# Substitutions in a minibinder against a DUF7668 domain-containing protein

The target is a DUF7668 domain-containing protein from Eubacteriales.

Target sequence: MGFTKPIEQYLFCNLLTKIHVFMYIKDIIRGENKMEELLFNLSFDIVKCIQEERYDDLEMQGCLKKTSKEYLKNVLDDYGGVLDIVQKEEYLKSFQYIKINNQDIFKTYLDLMIDGERSDLTIICEIETDDCGNVKIAIEDLHVL

Starting binder sequence: MRVLEAESPLGYNYDTYIFDDGRVEVYALADGREYVYYLRVREDQSEREELRRMFRALDYALQ

Folding the sequences together gives this model.
């Protein structure tokens, strides 16, 4: 238990970069990828809703508070091709996320599969978590990166 | 685990950690804030291309 070692815990915190990498390796050995998995699943569900044209569901969940159905449809129409969600594992290959300012706020990046191929059209989501375990996701942008 | 320094197209200094299972963590300081970027490079992917896309996404986030 790491909380009973004040001096070691203090030194551990002051060596954040190196200690963080060590703790990350320890989590990999234990198979704890739960944050990445949660963020990916939330982001993929957004793409699935878009492909299935369930924009009413997205609006009801607050996922469109930073954008609009019309904007998203226009970007997709201008890009062309057919959005594909058949192989979830192919989406995982492009998944990236950023943790911002030691806050419980994340940005996720997921490249859309268009006509069966990974595209440079990227959906960017903002995910907020709270201490109670509540999770909120909103689409921030759909943009060529 | 490999460790390298990388510069973004915008000139930010990125400390990059690449793990044996393909996970990548990038630490960036911009305007006094720390950003930690996470990516996994798969065996059938080009590490160089995925890192380039990661840095573009991070630069986008820092604008």
């Amino acid at each position: 238990m790491g909380f009973t070692k004040p001096i070691e815990q203090y030194l551990f915190c002051n060596l954040l970069t190196k200690i963080h990498v060590f703790m990350y390796i320890k989590d990999i050995i234990r198979g704890e990828n739960k944050m990445e998995e949660l963020l990916f699943n939330l982001s993929f569900d957004i793409v699935k809703c878009i492909q299935e044209e369930r924009y009413d569901d997205l609006e009801m969940q607050g996922c469109l508070k930073k954008t609009s159905k019309e904007y998203l449809k226009n970007v997709l129409d201008d890009y062309g091709g057919v959005l594909d969600i058949v192989q979830k594992e192919e989406y995982l290959k492009s998944f990236q996320y950023i943790k911002i300012n030691n806050q419980d706020i994340f940005k996720t990046y997921l490249d859309l599969m268009i006509d069966g191929e990974r595209s440079d059209l990227t959906i960017i989501c903002e995910i907020e978590t709270d201490d109670c375990g509540n999770v909120k996701i909103a689409i921030e942008d759909l943009h060529v990166l | 685990m490999r460790v390298l320094e990388a510069e973004s197209p915008l000139g930010y200094n990125y400390d990059t950690y690449i793990f044996d299972d393909g996970r990548v963590e990038v630490y960036a300081l911009a305007d006094g804030r720390e950003y930690v970027y996470y990516l996994r490079v798969r065996e059938d992917q080009s590490e160089r291309e995925e890192l380039r896309r990661m840095f573009r996404a991070l630069d986008y986030a820092l604008q």

All structures and binding outcomes described here are computed predictions, not measurements.

## Asp44 to His

With binder Asp44 changed to His, the modelled interface deteriorates relative to the starting design, which remains the incumbent. Asp44 lies in a loop and forms a salt bridge with target Lys93, whereas the variant cannot be placed reliably on the target. Histidine lacks the negative charge, so losing that pairing is a likely cause.

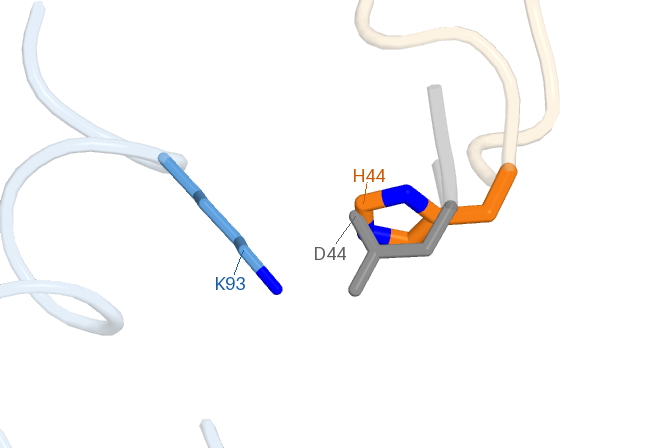
Asp44 to His beside target Lys93, with the old side chain in gray, the new one in orange and the target in blue. Only one of the repeated predictions is pictured each time, with dashes for its possible hydrogen bonds; the text follows the consensus of the predictions, so the two can differ.

## Tyr37 to Phe and Arg53 to Tyr

This variant combines Tyr37 to Phe with Arg53 to Tyr, and the modelled interface deteriorates. In the incumbent, Tyr37 on the fourth strand rests against target Ile98 and Tyr109, while Arg53 on the helix pairs with target Asp111. The variant has no dependable binding geometry. A hydroxyl and a positive charge disappear together, so neither substitution can be blamed alone.

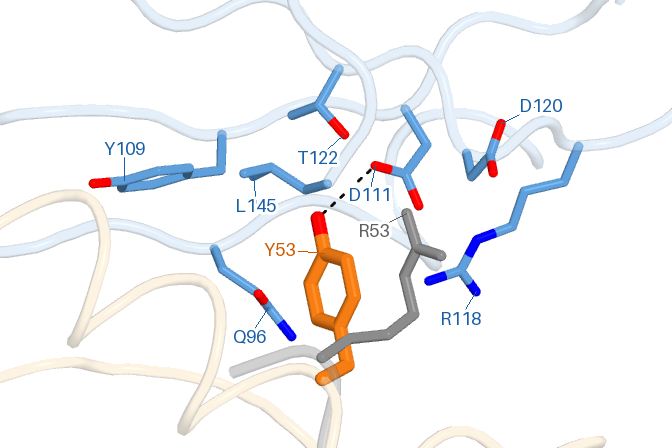
Arg53 to Tyr among target residues including Tyr109, Asp111 and Arg118.

## Gln45 to Ser

The modelled interface deteriorates on changing Gln45 to Ser. This binder loop residue lies against target Lys93 and hydrogen-bonds to its backbone. Serine is also polar but may be too short to span the gap, although the variant's placement is too uncertain to confirm this.

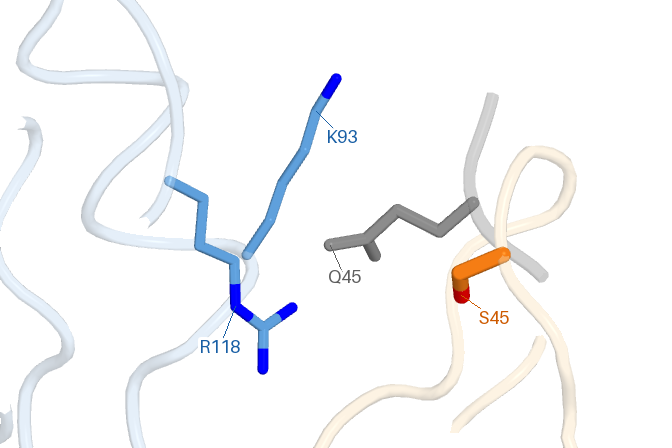
Gln45 to Ser with target Lys93 and Arg118.

## Arg53 to Ala

Shortening Arg53 to Ala causes the modelled interface to deteriorate, and no clear binding arrangement emerges. Alanine removes a possible repulsion from nearby target Arg118, but it cannot form the salt bridge with target Asp111. The arginine's favorable interactions appear to outweigh the cost of its like-charged neighbor.

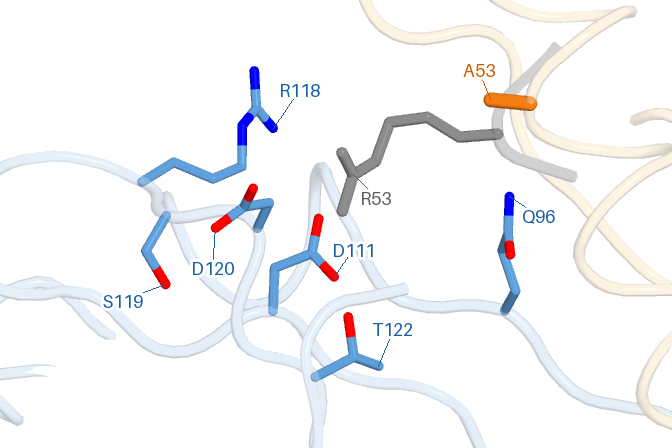
Arg53 to Ala near target Gln96, Asp111, Arg118 and Asp120.

## Phe19 to Tyr and Arg33 to Glu

Together, Phe19 to Tyr and Arg33 to Glu leave the modelled interface essentially unchanged, and neither is kept. Position 19, on the binder's second strand, has no persistent target contact with either side chain. On the fourth strand, Glu33 hydrogen-bonds to target Gln103, where Arg33 had no regular partner. Binder Gln45 meanwhile stops packing against target Lys93, which may offset the gain.

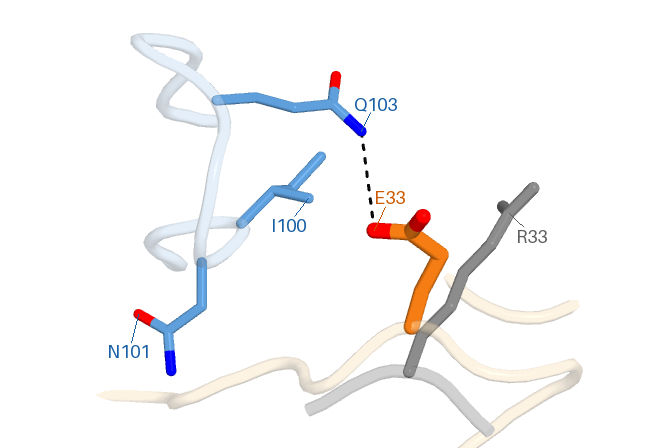
Arg33 to Glu with target Ile100, Asn101 and Gln103.

## Arg33 to Asn and Tyr37 to Leu

With Arg33 to Asn and Tyr37 to Leu, the modelled interface improves greatly, and this variant becomes the incumbent. Binder Asn33 settles against target Ile100, a contact the arginine lacked. Leu37 keeps the contact with target Ile98 and exchanges target Tyr109 for Gln96 and Tyr97.

The gain comes despite the loss of binder Arg40's salt bridge with target Glu36, and of the packing of binder Arg42 and Gln45 against target Leu92 and Lys93, respectively. Smaller side chains may let the fourth strand fit more closely along the target's strand, but their separate contributions are unknown.

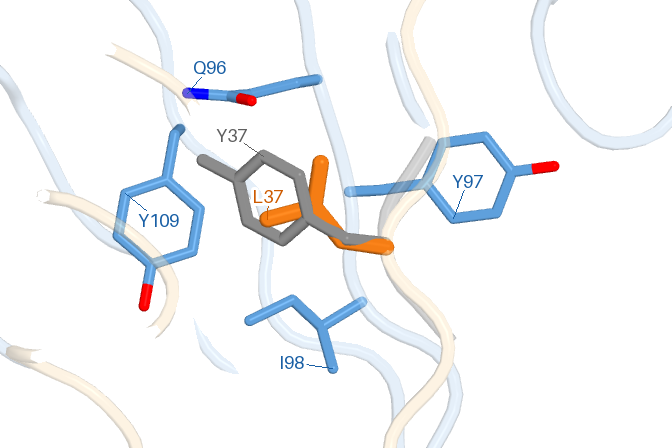
Tyr37 to Leu with target Gln96, Tyr97, Ile98 and Tyr109.

## Glu50 to Lys

Changing Glu50 to Lys makes the modelled interface deteriorate sharply. Glu50 projects from the binder's helix to form a salt bridge with target Arg118. Lysine would turn that attraction into repulsion in a region that already holds binder Arg53, which plausibly explains why the variant finds no well-defined position on the target.

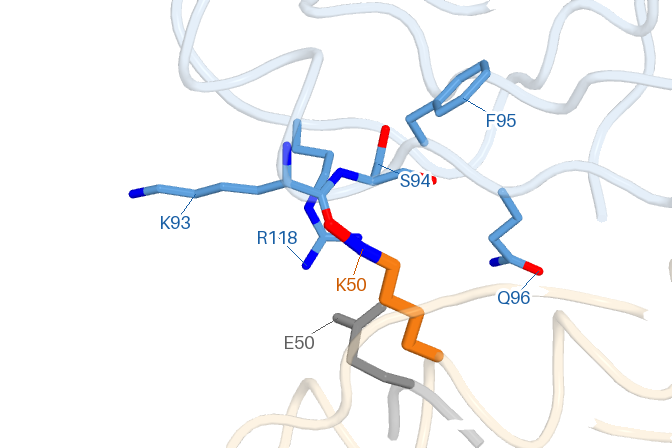
Glu50 to Lys near target Lys93, Gln96 and Arg118.

## Arg23 to Lys

The modelled interface deteriorates severely with Arg23 to Lys. Arg23, on the binder's third strand, has no consistent target contact in this incumbent, and lysine preserves its charge, yet the predicted complex becomes unreliable. The contacts do not explain this result.

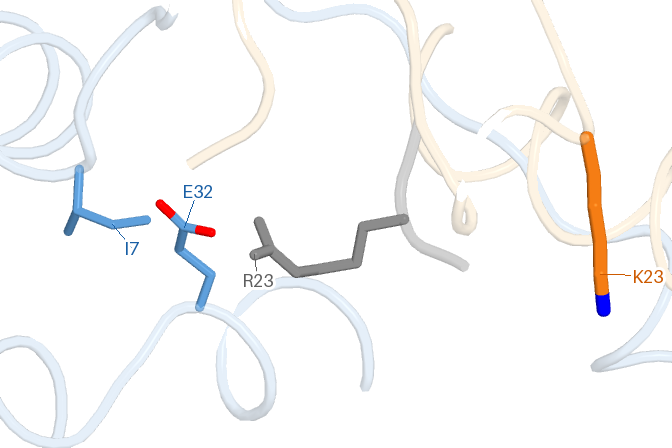
Arg23 to Lys, overlaid on the incumbent's pose, with target Ile7 and Glu32.

## Arg53 to Gln

The substitution Arg53 to Gln produces a large deterioration in the modelled interface. The salt bridge with target Asp111 is gone, and glutamine only grazes target Gln96 and Arg118. The binder shifts, and its Tyr60 loses contact with target His143.

In the shifted arrangement, binder Arg23 and Arg40 pair with target Glu32 and Glu36, respectively, and binder Leu58 meets target Ile98, but these gains do not compensate. As with alanine, the result suggests that position 53 needs arginine's charge and reach.

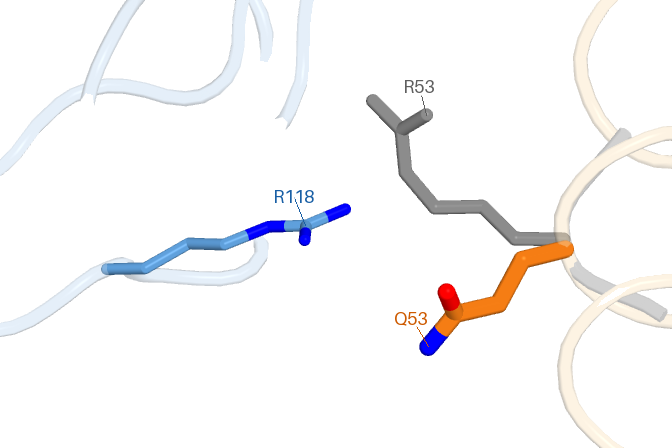
Arg53 to Gln beside target Arg118, with the incumbent overlaid on the variant's pose.

## Arg42 to Tyr

When Arg42 changes to Tyr, the modelled interface improves, and the substitution is carried forward. Arginine in this binder loop only brushes target Leu92 and Lys93, whereas tyrosine packs against Lys93. An aromatic ring can lie along the hydrocarbon part of a lysine without bringing another positive charge near it, which may account for the gain.

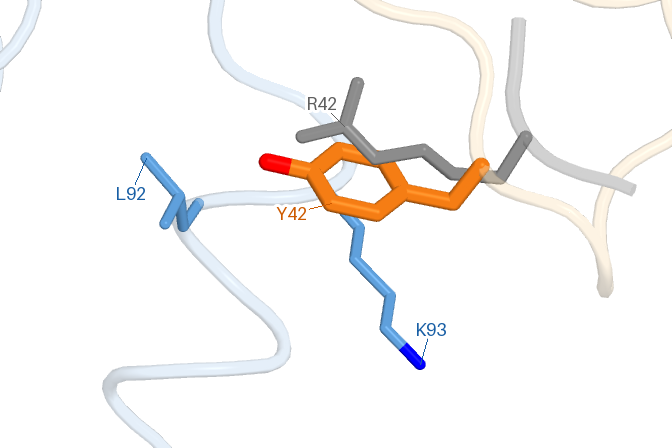
Arg42 to Tyr with target Leu92 and Lys93.

## Ala57 to Ser

On changing Ala57 to Ser, the modelled interface deteriorates greatly. Ala57 on the binder's helix sits against target Tyr109 and hydrogen-bonds to it through the backbone. The variant yields no trustworthy arrangement. A hydroxyl is costly to bury without a partner, so this site probably suits a small nonpolar group.

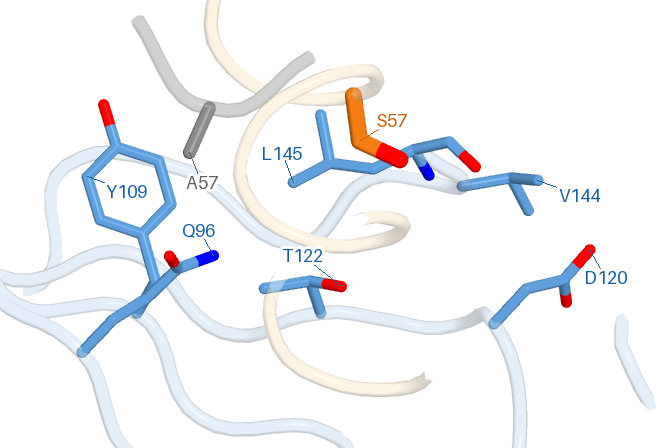
Ala57 to Ser, overlaid on the incumbent's pose, near target Tyr109, Thr122 and Leu145.

## Met54 to Gly

The modelled interface improves with Met54 to Gly, giving a new incumbent. Both residues make only marginal contact with target Gln96, and the changes appear elsewhere. Gln96 gains hydrogen bonds with binder Arg53 and the backbone of binder Glu50, while binder Arg40 regains its salt bridge with target Glu36. Arg53 stops packing against target Asp111 but keeps the charge pairing.

Glycine usually destabilizes a helix, but here removing a long side chain may let the helix settle more favorably around Gln96.

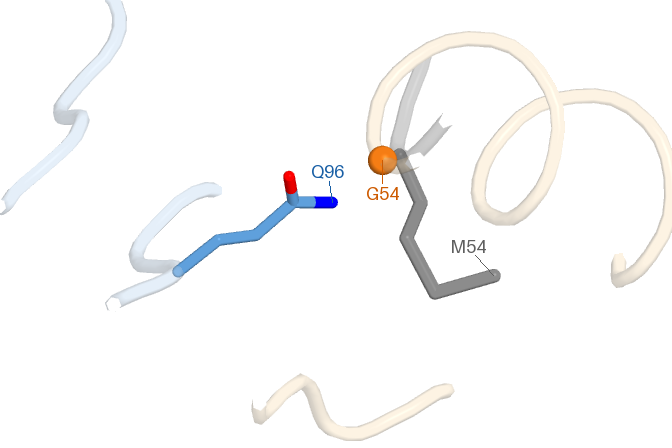
Met54 to Gly beside target Gln96.

## Leu58 to Glu

A steep deterioration of the modelled interface follows from Leu58 to Glu. In the incumbent, this helix residue makes a hydrophobic contact with target Ile98, whereas the variant has no settled position. The likely cause is the cost of pressing a charged carboxylate against a nonpolar side chain.

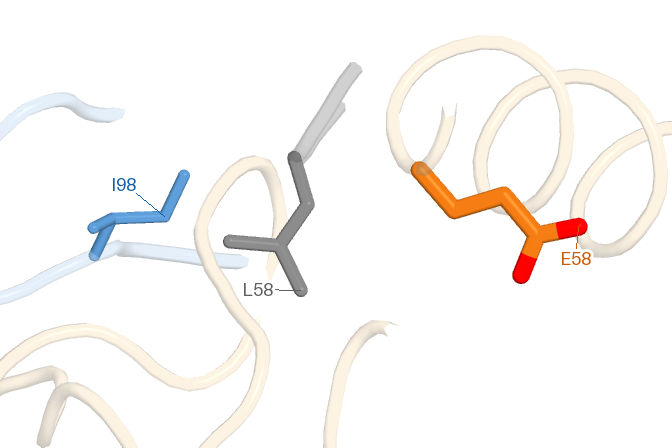
Leu58 to Glu, overlaid on the incumbent's pose, with target Ile98.

## Tyr38 to Leu

The modelled interface holds steady with Tyr38 to Leu, so the incumbent keeps tyrosine. Either residue on the binder's fourth strand packs against target Tyr97 and pairs with it backbone to backbone. That hydrogen bond does not require a ring, and leucine appears to supply enough nonpolar surface for the packing.

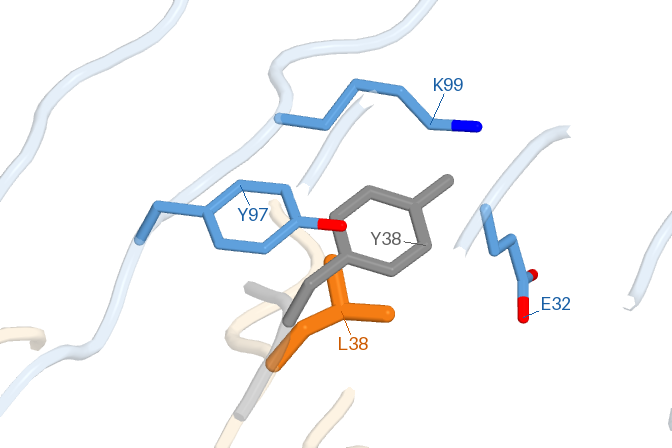
Tyr38 to Leu with target Glu32, Tyr97 and Lys99.

## Tyr42 to Phe and Leu58 to Gly

Combining Tyr42 to Phe with Leu58 to Gly makes the modelled interface deteriorate severely. The incumbent's Tyr42 and Leu58 rest on target Lys93 and Ile98, respectively, but the variant cannot be positioned with confidence. Phenylalanine keeps the ring and drops the hydroxyl, while glycine removes a hydrophobic side chain and may loosen a helix that already contains Gly54. Either or both could be responsible.

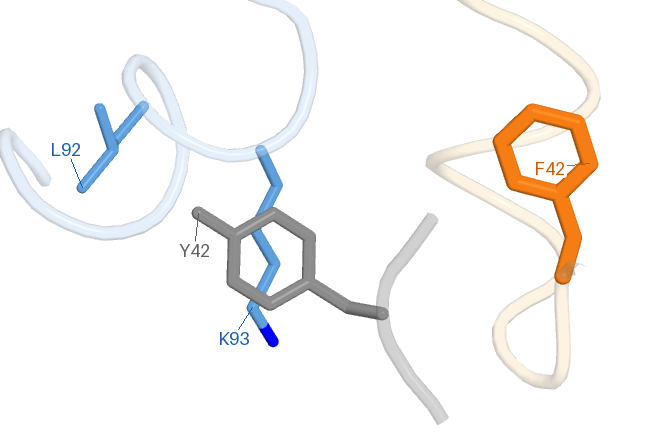
Tyr42 to Phe, overlaid on the incumbent's pose, with target Leu92 and Lys93.

## Arg53 to Ile

With Arg53 to Ile, the modelled interface deteriorates sharply. In this incumbent, Arg53 forms a salt bridge with target Asp111, hydrogen-bonds to target Gln96 and the Ser94 backbone, and lies against target Gln96 and Leu145. The variant's binding mode is unresolved. Isoleucine's short, branched side chain can make none of those polar interactions, which fits the other replacements at this position.

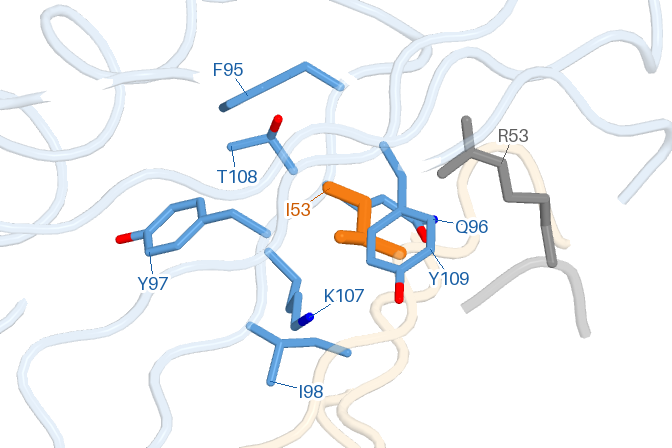
Arg53 to Ile, overlaid on the incumbent's pose, near target Gln96, Ile98 and Tyr109.

## Arg40 to Lys

Changing Arg40 to Lys leaves the modelled interface about the same, and the incumbent stands. Arg40 on the fourth strand hydrogen-bonds to target Asn33 and pairs with target Glu36, while lysine makes no lasting contact. Elsewhere, the binder's own Asn33 gains packing against target Ile100. Either that compensates, or the Arg40 contacts contribute little.

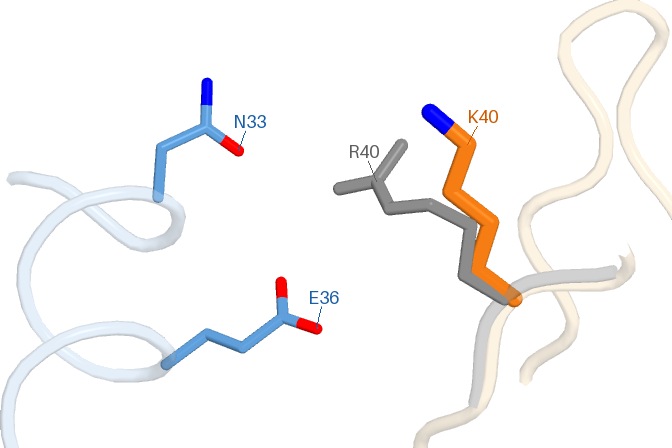
Arg40 to Lys with target Asn33 and Glu36.

## Tyr38 to Phe and Leu39 to Lys

The modelled interface deteriorates greatly under Tyr38 to Phe and Leu39 to Lys. Binder position 38 loses its backbone pairing and packing with target Tyr97, and position 39 loses its packing against target Gln96. The binder moves, and its Glu50 and Arg53 lose their hydrogen bonds with target Gln96 and Ser94, respectively.

The tolerance of leucine at position 38 makes the new charge at 39 a plausible cause, but neither substitution is tested alone.

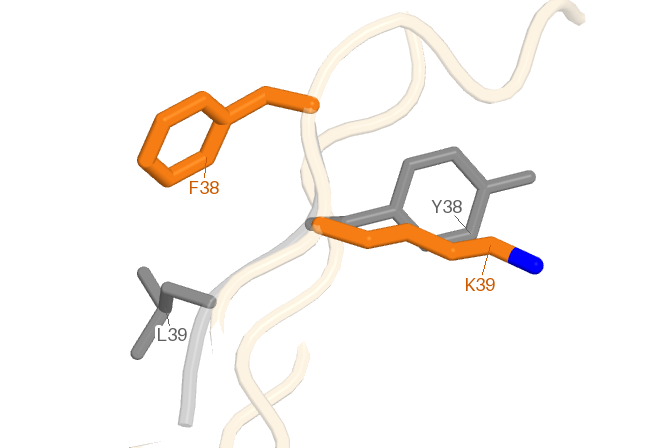
Tyr38 to Phe and Leu39 to Lys, with the incumbent overlaid on the variant's pose and no target residue near enough to draw.

## Arg23 to Trp

Arg23 to Trp makes no appreciable difference to the modelled interface and is not retained. In this incumbent, Arg23 forms a salt bridge with target Glu32, and tryptophan packs against that residue instead. The backbone of binder Gly54 gains a hydrogen bond to target Gln96, while binder Arg40 loses its pairing with target Glu36. A positive charge at position 23 thus seems dispensable here, leaving the earlier lysine result unexplained.

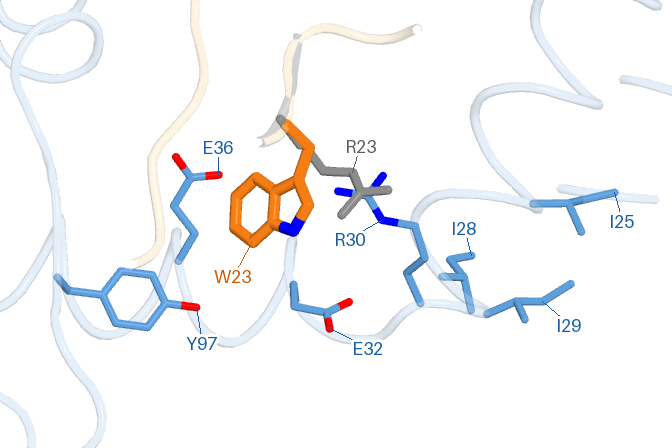
Arg23 to Trp among target residues including Ile29, Glu32, Glu36 and Tyr97.

## The resulting design

The best design carries Arg33 to Asn, Tyr37 to Leu, Arg42 to Tyr and Met54 to Gly. Its modelled interface improves greatly on that of the starting design and is predicted with confidence.

Final binder sequence: MRVLEAESPLGYNYDTYIFDDGRVEVYALADGNEYVLYLRVYEDQSEREELRRGFRALDYALQ

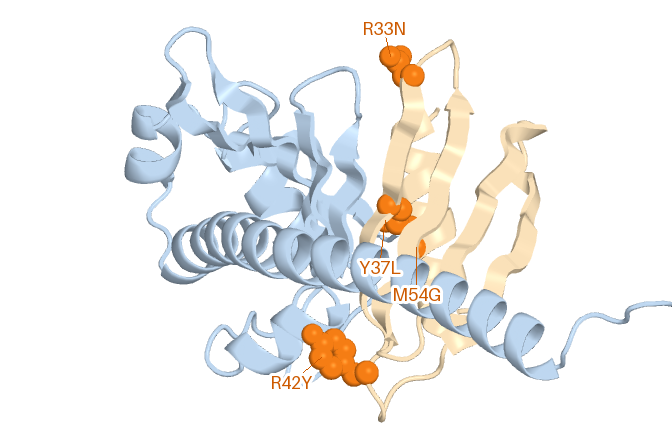
The whole final complex, with the target in pale blue, the binder in pale orange and side chains that differ from the start as orange spheres.

## What the predictions favor

The predictions favor a binder strand that pairs with the target's backbone, joining binder positions 34, 36 and 38 to target Asn101, Lys99 and Tyr97. Nonpolar packing accompanies this pairing: binder Tyr35, Leu37 and, from the helix, Leu58 cover target Ile98, while binder Leu39 meets target Gln96. Position 38 accepts tyrosine or leucine, and binder Asn33 and Leu37 are supported only as a pair.

On the helix, the favored residues are an acid at 50 for target Arg118, arginine at 53 for target Asp111 and Gln96, glycine over methionine at 54, and alanine at 57 against target Tyr109. Binder Tyr60 contacts target Ile124, Asp141, His143 and Leu145, although no variant tests it. In the loop, an aromatic Tyr42, an acidic Asp44 and a long, polar Gln45 all engage target Lys93.

The salt bridges from binder positions 23 and 40 appear less important, although lysine at 23 fares poorly. The predictions argue against replacing Arg53, reversing the charge at 50, neutralizing Asp44, shortening Gln45, or placing polar or charged groups at the packing positions 57, 58 and possibly 39.